An antibody that grips the side of a helical bundle faces a chemical puzzle. The surface is long and ridged, with no deep pocket. Lysines, glutamates, aspartates and glutamines crowd it, and only small patches of alanine, threonine and proline offer greasy footing between them. A binder has to bury enough nonpolar surface to hold on, while giving the charged and polar groups suitable partners.

The target here is an ESAT-6-like protein from Clostridium, and the binder is an antibody Fv, a heavy-chain and a light-chain variable domain. Every structure below is a prediction, and every verdict on binding is computed from the interfaces of those predicted structures; nothing has been measured.

Target: MADKIRLTVSEIDHTASVFAKNGQDIENVLKALTNEKNKLVSSWEGDAAKAFSSEFDQFAPQVTQFAKLVEQIGQQLKSASKTMQDTDAKVASALHR

Starting antibody: VH: EVQLQQSGTVLARPGASVKMSCEASGYTFDIYTAHWVKQRPGQGLEWIGAINTYLGQTSYIQKFKGKAKLTAVTSTTSVYMELSSLTNEDSAVYYCTLGILIDNMDYWGQGTLVTVSA VL: EIVLTQSPVTLSVTPGDSVSLSCRASRDINIFLHWFQQTSHESPRLLIKYASTLESGIPSRFSGSGSGTDFTLSINSVETEDFGMYFCQQDLDSISTFGGGTKLEIK

In silico complex, binder last:
Amino acid sequence: MADKIRLTVSEIDHTASVFAKNGQDIENVLKALTNEKNKLVSSWEGDAAKAFSSEFDQFAPQVTQFAKLVEQIGQQLKSASKTMQDTDAKVASALHR
Amino acid sequence: EVQLQQSGTVLARPGASVKMSCEASGYTFDIYTAHWVKQRPGQGLEWIGAINTYLGQTSYIQKFKGKAKLTAVTSTTSVYMELSSLTNEDSAVYYCTLGILIDNMDYWGQGTLVTVSA
Amino acid sequence: EIVLTQSPVTLSVTPGDSVSLSCRASRDINIFLHWFQQTSHESPRLLIKYASTLESGIPSRFSGSGSGTDFTLSINSVETEDFGMYFCQQDLDSISTFGGGTKLEIK
Repeated sequence: MADKIRLTVSEIDHTASVFAKNGQDIENVLKALTNEKNKLVSSWEGDAAKAFSSEFDQFAPQVTQFAKLVEQIGQQLKSASKTMQDTDAKVASALHR
Repeated sequence: EVQLQQSGTVLARPGASVKMSCEASGYTFDIYTAHWVKQRPGQGLEWIGAINTYLGQTSYIQKFKGKAKLTAVTSTTSVYMELSSLTNEDSAVYYCTLGILIDNMDYWGQGTLVTVSA
Repeated sequence: EIVLTQSPVTLSVTPGDSVSLSCRASRDINIFLHWFQQTSHESPRLLIKYASTLESGIPSRFSGSGSGTDFTLSINSVETEDFGMYFCQQDLDSISTFGGGTKLEIK
């Protein structure tokens, strides 16, 4: 039982890290694409450039919300792993008195 | 509730180095970005640099490259900044601030006062 | 490095007034602009993130708007606790910067 909890905690911790990394990567991709949009629009005039920039800017908040959700899942998984580990320690302590 | 506790006031001479600390309490965080910010008396905020403890990446504004060195201990949620070759211009309050969700500066330490005098 | 220019440098107002503070970026930073308040001898606190998202626990009289290069922090009906310094900060690049600040003071 304790060995299965330790393996499960290790697997949950790994998954938490993957979600946290990918949440940050999603925001970093949005930042990189913002820089590319700025380069394109800086030399492009007219209604089409304004429409492209406006559509991109409207998209950005949705991407940041998704990135935050992905990172939050990582934090929640880390919290769950910690709770499982603490519960096992409390049970072990109670049995030893 | 997350709280950041910074190390105490430093009195230093020109040419010395100082290493200051910032410790988080309230949660165990191994996934965060820590920033350091300088504020001279009566002046605004000046960003020094950041360390992402998950990715192991550091960044510094040009003025502080080679001047500041950021390190972190993720198991204890502790962050450190070392300032080298101190001058009178380094006399300031130095804040640490943590962002636990996508580089937001959600939590701020109380500041560390550094005074450099001959 | 991205320069943020805040204006005005100082705003003198009476409690109950509504005010707007400006932050202009040297290049397009999309929504990666955040607003901080620093009152008398305390650490800064985050007010607005991503140009317009109110941080948890911040009174609804604060709001943010703008994208790209021009950003505004608005305070609807200033209260006595609101006097202090206001800073904008960008984190589009890995190198972050702060604006020079706007002092909100009692008239």

Residues are numbered sequentially along each chain. Each candidate is compared with the parent sequence, the best design so far. A mutation is carried forward only if computed binding goes up; otherwise the next candidate starts from the same parent sequence.

The first candidate carries light-chain L92G, in CDR-L3. Computed binding goes down. In the parent sequence, L92 lies against target K31, T34 and N35. Glycine has no side chain to cover them, which probably accounts for the loss, though the model of the new complex is too uncertain to show contacts.

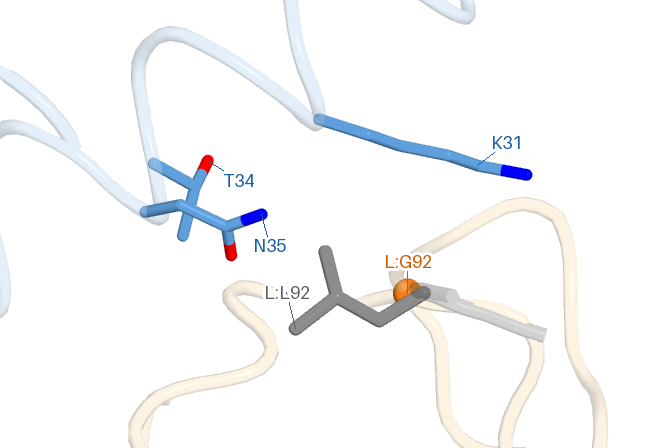
Light-chain L92G, with the old side chain in gray, the new residue in orange and target K31, T34 and N35 in blue. Here and below, any dashes link polar atoms that lie close in one sampled model; the text counts only contacts that most of the models share.

Next comes heavy-chain N52Y, in CDR-H2. Predicted affinity is far lower. N52 only grazes target Q24, so little contact is at stake. Tyrosine is much larger than asparagine, and the likeliest problem is room, but no reliable pose emerges to confirm it.

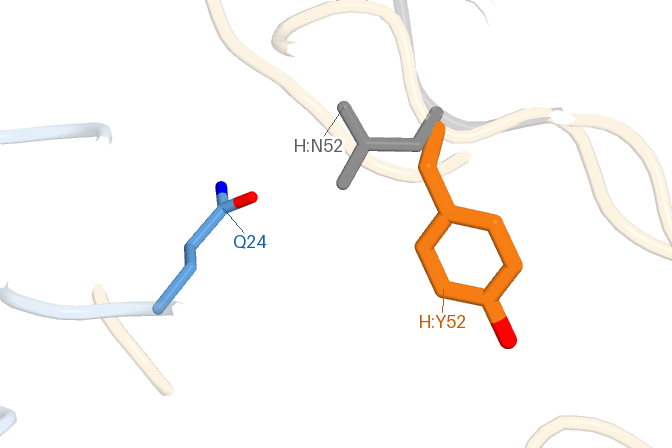
Heavy-chain N52Y laid onto the parent pose, beside target Q24.

Light-chain Y50I changes a CDR-L2 residue, and it is predicted to weaken binding greatly. Y50 packs against target E27 and T64 and also hydrogen-bonds to E27. Isoleucine can offer grease but no hydrogen bond from its side chain, a plausible reason for the drop. Again, the predicted complex is too unsure to list new contacts.

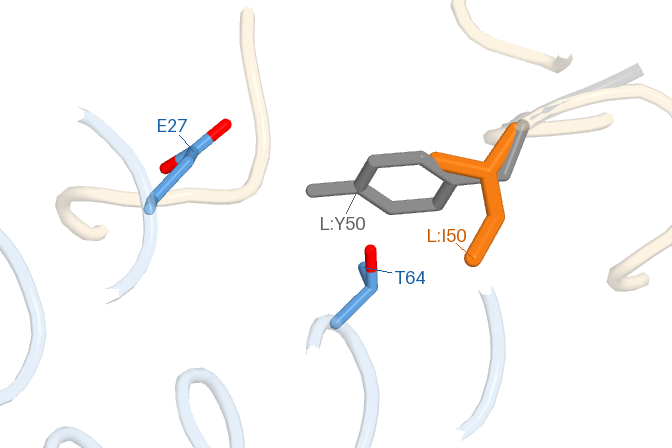
Light-chain Y50I, shown with target E27 and T64.

Light-chain L92P returns to the CDR-L3 leucine. Computed binding goes down sharply. The contacts at risk are the same three, K31, T34 and N35 on the target. Proline is smaller than leucine and stiffens the backbone, so it may disturb the loop as well as the packing; without a dependable pose, that stays a guess.

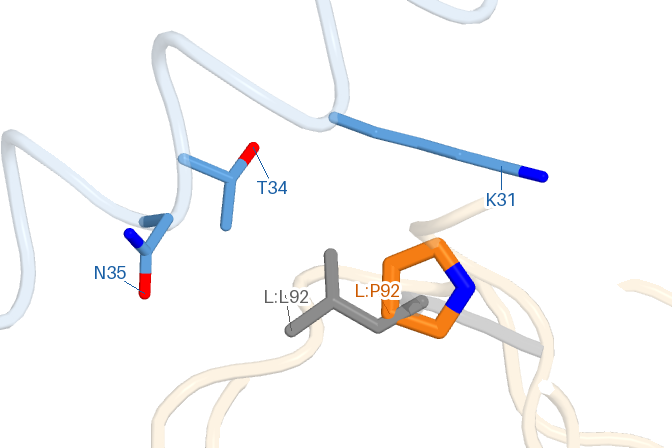
Light-chain L92P, with target K31, T34 and N35.

In heavy-chain L55Y, a CDR-H2 leucine becomes tyrosine. Computed binding goes up. L55 has no steady contact with the target, whereas Y55 forms a hydrogen bond to target D25. A polar group facing an acidic residue likely serves better here than an idle greasy one. Y55 joins the parent sequence.

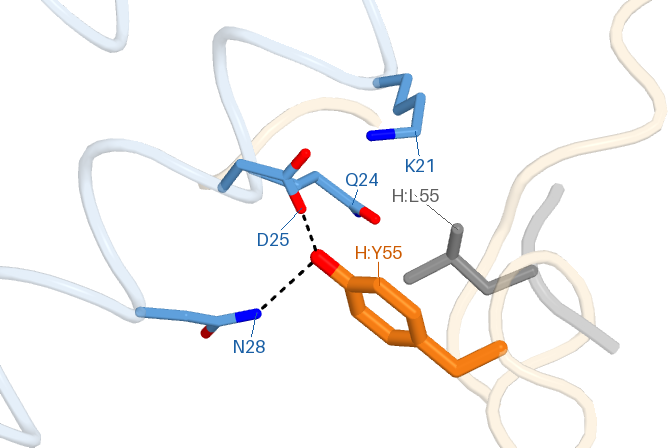
Heavy-chain L55Y, near target K21, Q24, D25 and N28.

Light-chain L92I keeps the CDR-L3 residue greasy but changes its shape. Predicted affinity is lower. I92 still packs on target T34 and N35 but loses K31, and neighboring light-chain D93 gives up a hydrogen bond to N35. New contacts appear elsewhere: heavy-chain F29 reaches Q75 and light-chain N30 hydrogen-bonds to D57. They evidently don't make up the difference. Isoleucine branches closer to the backbone than leucine, which may explain its shorter reach.

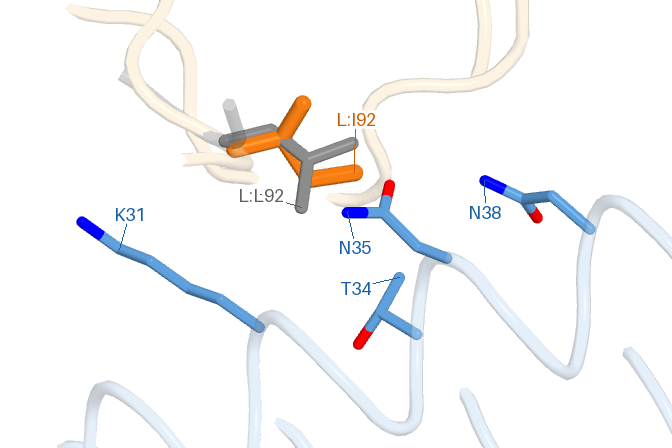
Light-chain L92I, with target K31, T34, N35 and N38.

Heavy-chain I102N puts a polar side chain into CDR-H3. Predicted affinity is about the same. That is surprising on the contacts alone: I102 packs on target E27, A67, K68 and E71 and its backbone hydrogen-bonds to E71, while N102 makes only glancing contact with Q24, E71 and Q75. Heavy-chain L101 also loses E71, and light-chain I31 gains T64. The contacts don't explain why so little changes.

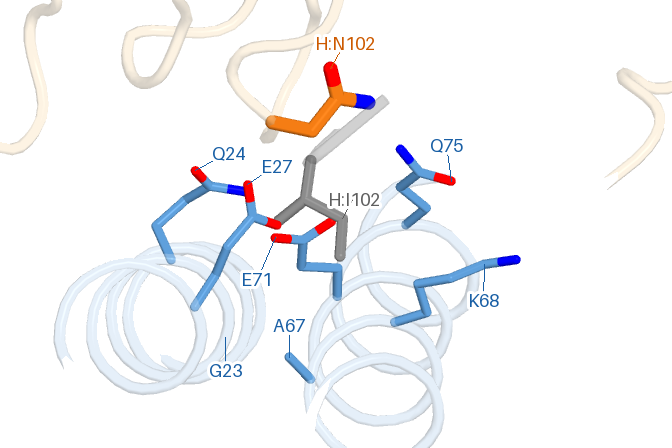
Heavy-chain I102N, surrounded by target residues including Q24, E27, A67, K68, E71 and Q75.

Light-chain D28T removes a negative charge from CDR-L1. Computed binding hardly moves. D28 forms a salt bridge with target K37 but also sits near the like-charged D57. T28 loses both the attraction and the repulsion, which may roughly cancel, and it keeps the backbone hydrogen bond and packing at N38. Around it, light-chain N30 gains a hydrogen bond to D57 and light-chain I31 gains T64, while heavy-chain F29 loses A20.

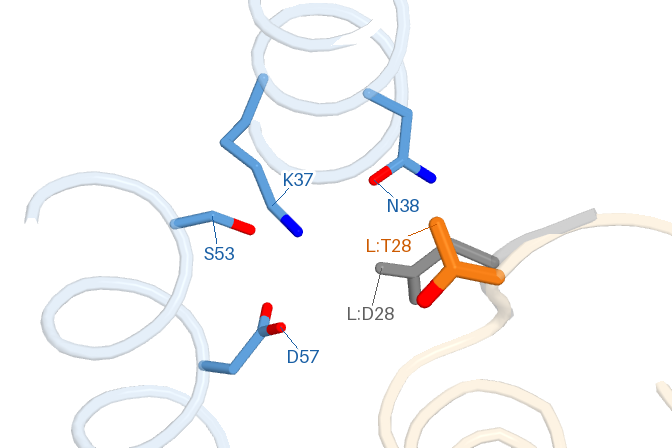
Light-chain D28T, with target K37, N38, S53 and D57.

Heavy-chain T28S trims one methyl group in CDR-H1. It is predicted to leave binding about unchanged. Both residues just brush target K78, so such a small change at the rim has little to disturb.

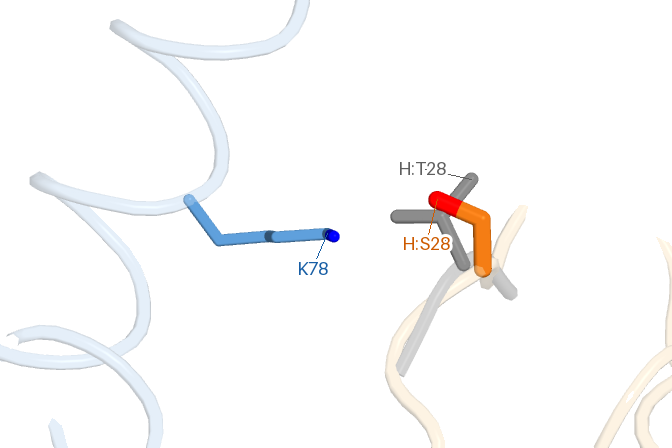
Heavy-chain T28S, beside target K78.

With light-chain F32L, a CDR-L1 ring gives way to a smaller greasy side chain. Computed binding goes down by a wide margin. F32 packs on target E27, L30 and K31. Leucine is nonpolar too, so the loss probably reflects the missing size and flat face of the ring, although no trustworthy pose is available to check.

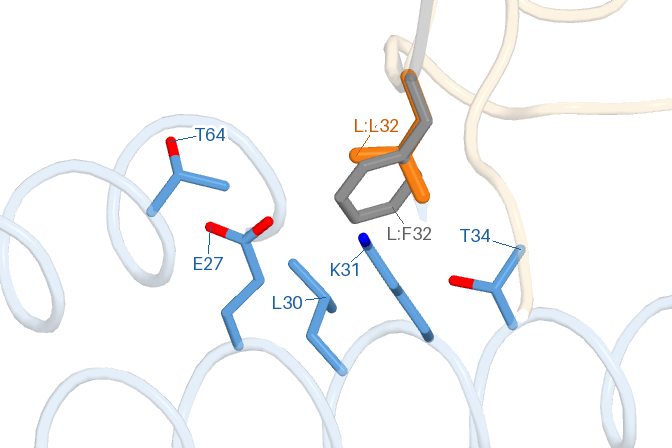
Light-chain F32L laid onto the parent pose, with target E27, L30, K31, T34 and T64.

Heavy-chain I102A revisits CDR-H3, this time with a small nonpolar residue. Predicted affinity stays about level. A102 keeps only E27 of the four target residues I102 packs on, and the backbone hydrogen bond to E71 disappears. Light-chain N30 picks up a hydrogen bond to D57, but whether that compensates is unclear. As with asparagine, the lost contacts don't translate into a lower prediction.

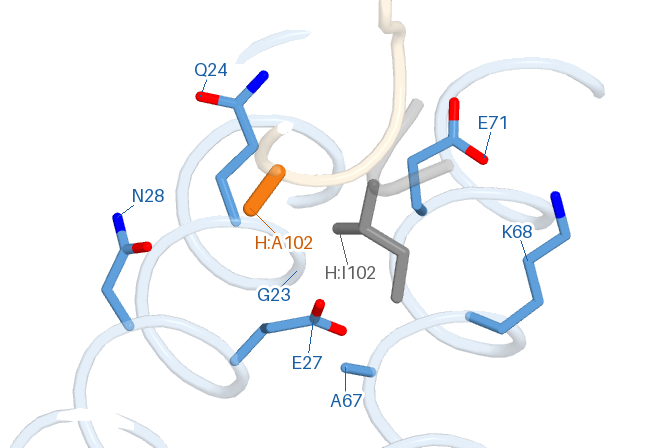
Heavy-chain I102A, with target residues including Q24, E27, A67, K68 and E71.

Heavy-chain F29Y adds a hydroxyl to a CDR-H1 ring. It is predicted to weaken binding. F29 packs on target A16, A20 and K78; Y29 keeps K78 and gains Q75 but leaves both alanines. Heavy-chain Y54 also loses K21. The added polar group probably sits poorly against the alanine patch.

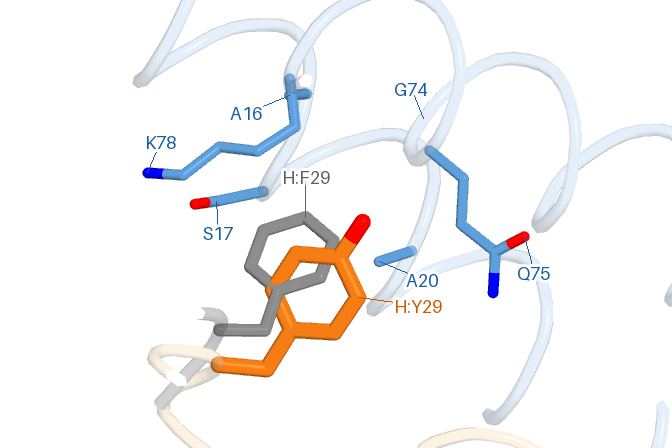
Heavy-chain F29Y, with target A16, S17, A20, G74, Q75 and K78.

Heavy-chain I31L swaps one greasy CDR-H1 residue for another of equal size. Predicted affinity is higher. I31 merely skims target S17, A20 and Q24, while L31 packs on S17 and K21. Nearby, heavy-chain Y54 gains A20 and Q24, and Y55 gains Q24. Leucine's different branching may let it settle more closely on the helix. L31 is carried forward alongside Y55.

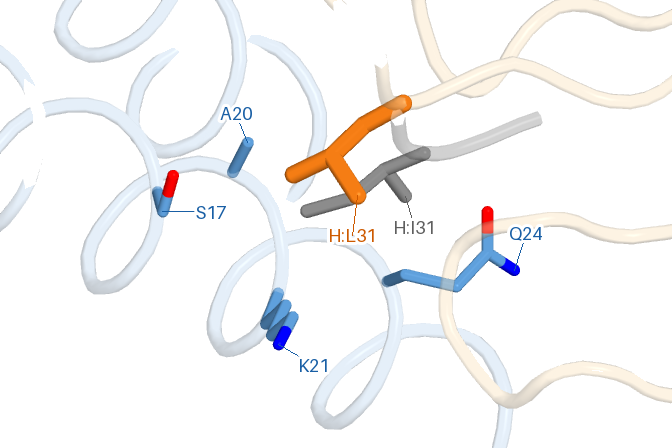
Heavy-chain I31L, with target S17, A20, K21 and Q24.

Light-chain D91S takes a charge out of CDR-L3. Computed binding is about the same. D91 has a salt bridge with target K31 but lies close to the like-charged E27. S91 gives up both and retains the backbone hydrogen bond to K31, so gain and loss may offset each other. Heavy-chain D103 also stops packing on K68.

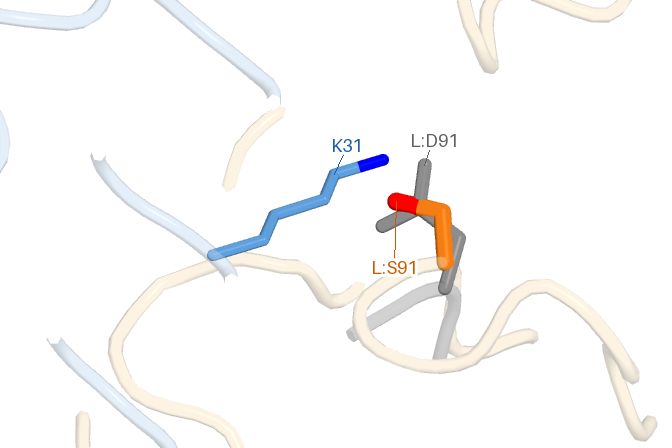
Light-chain D91S, beside target K31.

Heavy-chain F29D places a negative charge where the CDR-H1 ring sits. Predicted affinity falls steeply. D29 does form a salt bridge with target K78, but packing on A16, S17, A20 and Q75 is gone. Heavy-chain Y54 and Y55 also lose their contacts with Q24, and Y54 loses A20. One new charge pair apparently cannot pay for that much lost nonpolar contact.

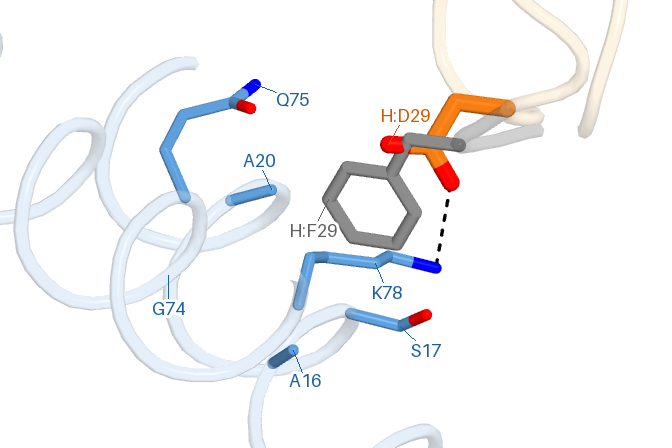
Heavy-chain F29D, with target A16, S17, A20, G74, Q75 and K78.

Light-chain N30S shortens a polar CDR-L1 residue. It is predicted to strengthen binding. N30 hydrogen-bonds to target T34 and packs on T34 and D57; S30 hydrogen-bonds to D57 instead. Light-chain F32 shifts from E27 to T34, and framework residue S67 gains packing and a hydrogen bond at D57. The smaller side chain may leave room for this rearrangement. The D57 bond alone is a weak explanation, since N30 forms it in several candidates that don't improve. S30 enters the parent sequence.

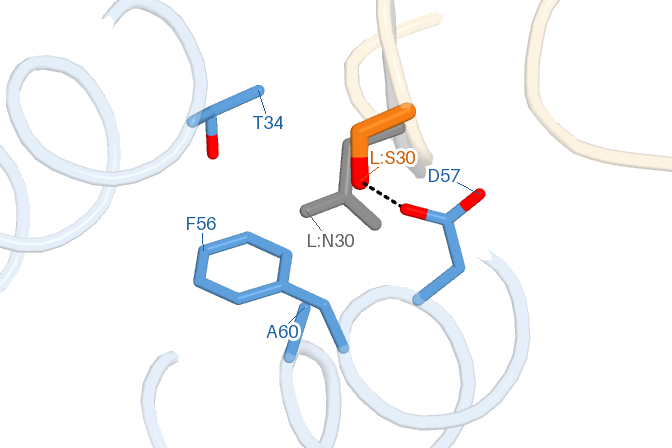
Light-chain N30S, with target T34, F56, D57 and A60.

Light-chain S30E then puts a longer, negatively charged side chain at that position. Computed binding goes down dramatically. S30 hydrogen-bonds to target D57, which is itself negative, so repulsion is a likely cause, with added bulk another possibility. The predicted pose is too uncertain to tell them apart.

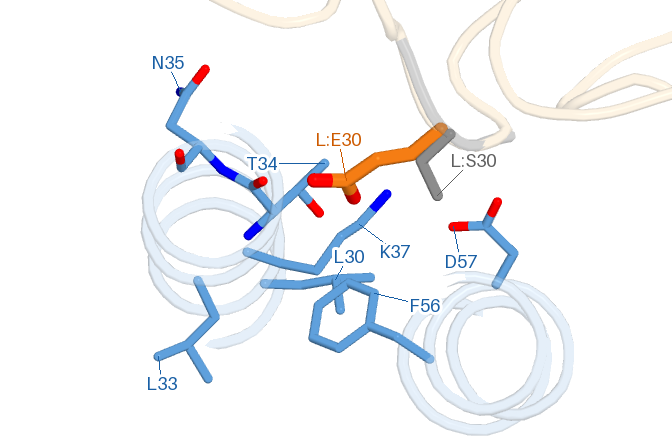
Light-chain S30E laid onto the parent pose, with target residues including T34, K37, F56 and D57.

The best design therefore combines heavy-chain L55Y and I31L with light-chain N30S, and its computed binding is far better than the starting antibody's.

Final antibody: VH: EVQLQQSGTVLARPGASVKMSCEASGYTFDLYTAHWVKQRPGQGLEWIGAINTYYGQTSYIQKFKGKAKLTAVTSTTSVYMELSSLTNEDSAVYYCTLGILIDNMDYWGQGTLVTVSA VL: EIVLTQSPVTLSVTPGDSVSLSCRASRDISIFLHWFQQTSHESPRLLIKYASTLESGIPSRFSGSGSGTDFTLSINSVETEDFGMYFCQQDLDSISTFGGGTKLEIK

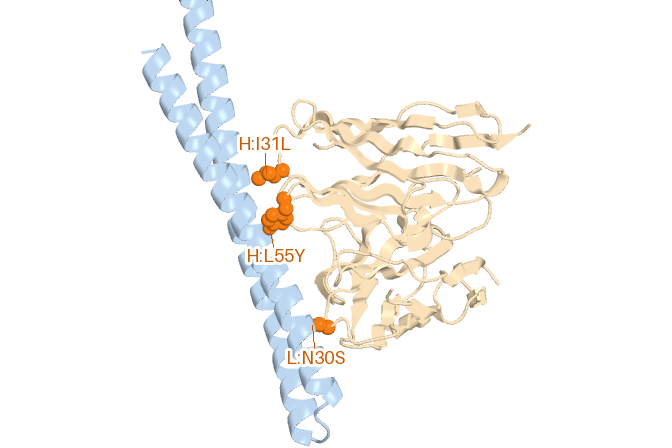
The whole final complex, with the target in pale blue, the binder in pale orange and the side chains that differ from the start as orange spheres.

What does this target want from a binder? On the heavy-chain side, the predictions favor a purely nonpolar ring at position 29, over A16, S17 and A20, with leucine at 31 beside S17 and K21. Tyrosine at 55 suits the polar stretch of Q24, D25 and N28. Tyrosine is no universal answer, though: at 52 it is predicted to do great harm.

On the light-chain side, they favor phenylalanine at 32 against L30, K31 and T34, tyrosine at 50 for E27 and T64, and leucine at 92 over K31 and T34. Glycine, proline and isoleucine all fare worse at 92. Position 30 calls for something small and polar near D57, and glutamate there is best avoided.

Other positions look forgiving. Heavy-chain 102 tolerates asparagine and alanine despite its many contacts, and light-chain 28 and 91 can each lose a salt bridge at little predicted cost. A long contact list, then, doesn't prove that a residue matters, and a new salt bridge doesn't justify giving up a well-packed ring.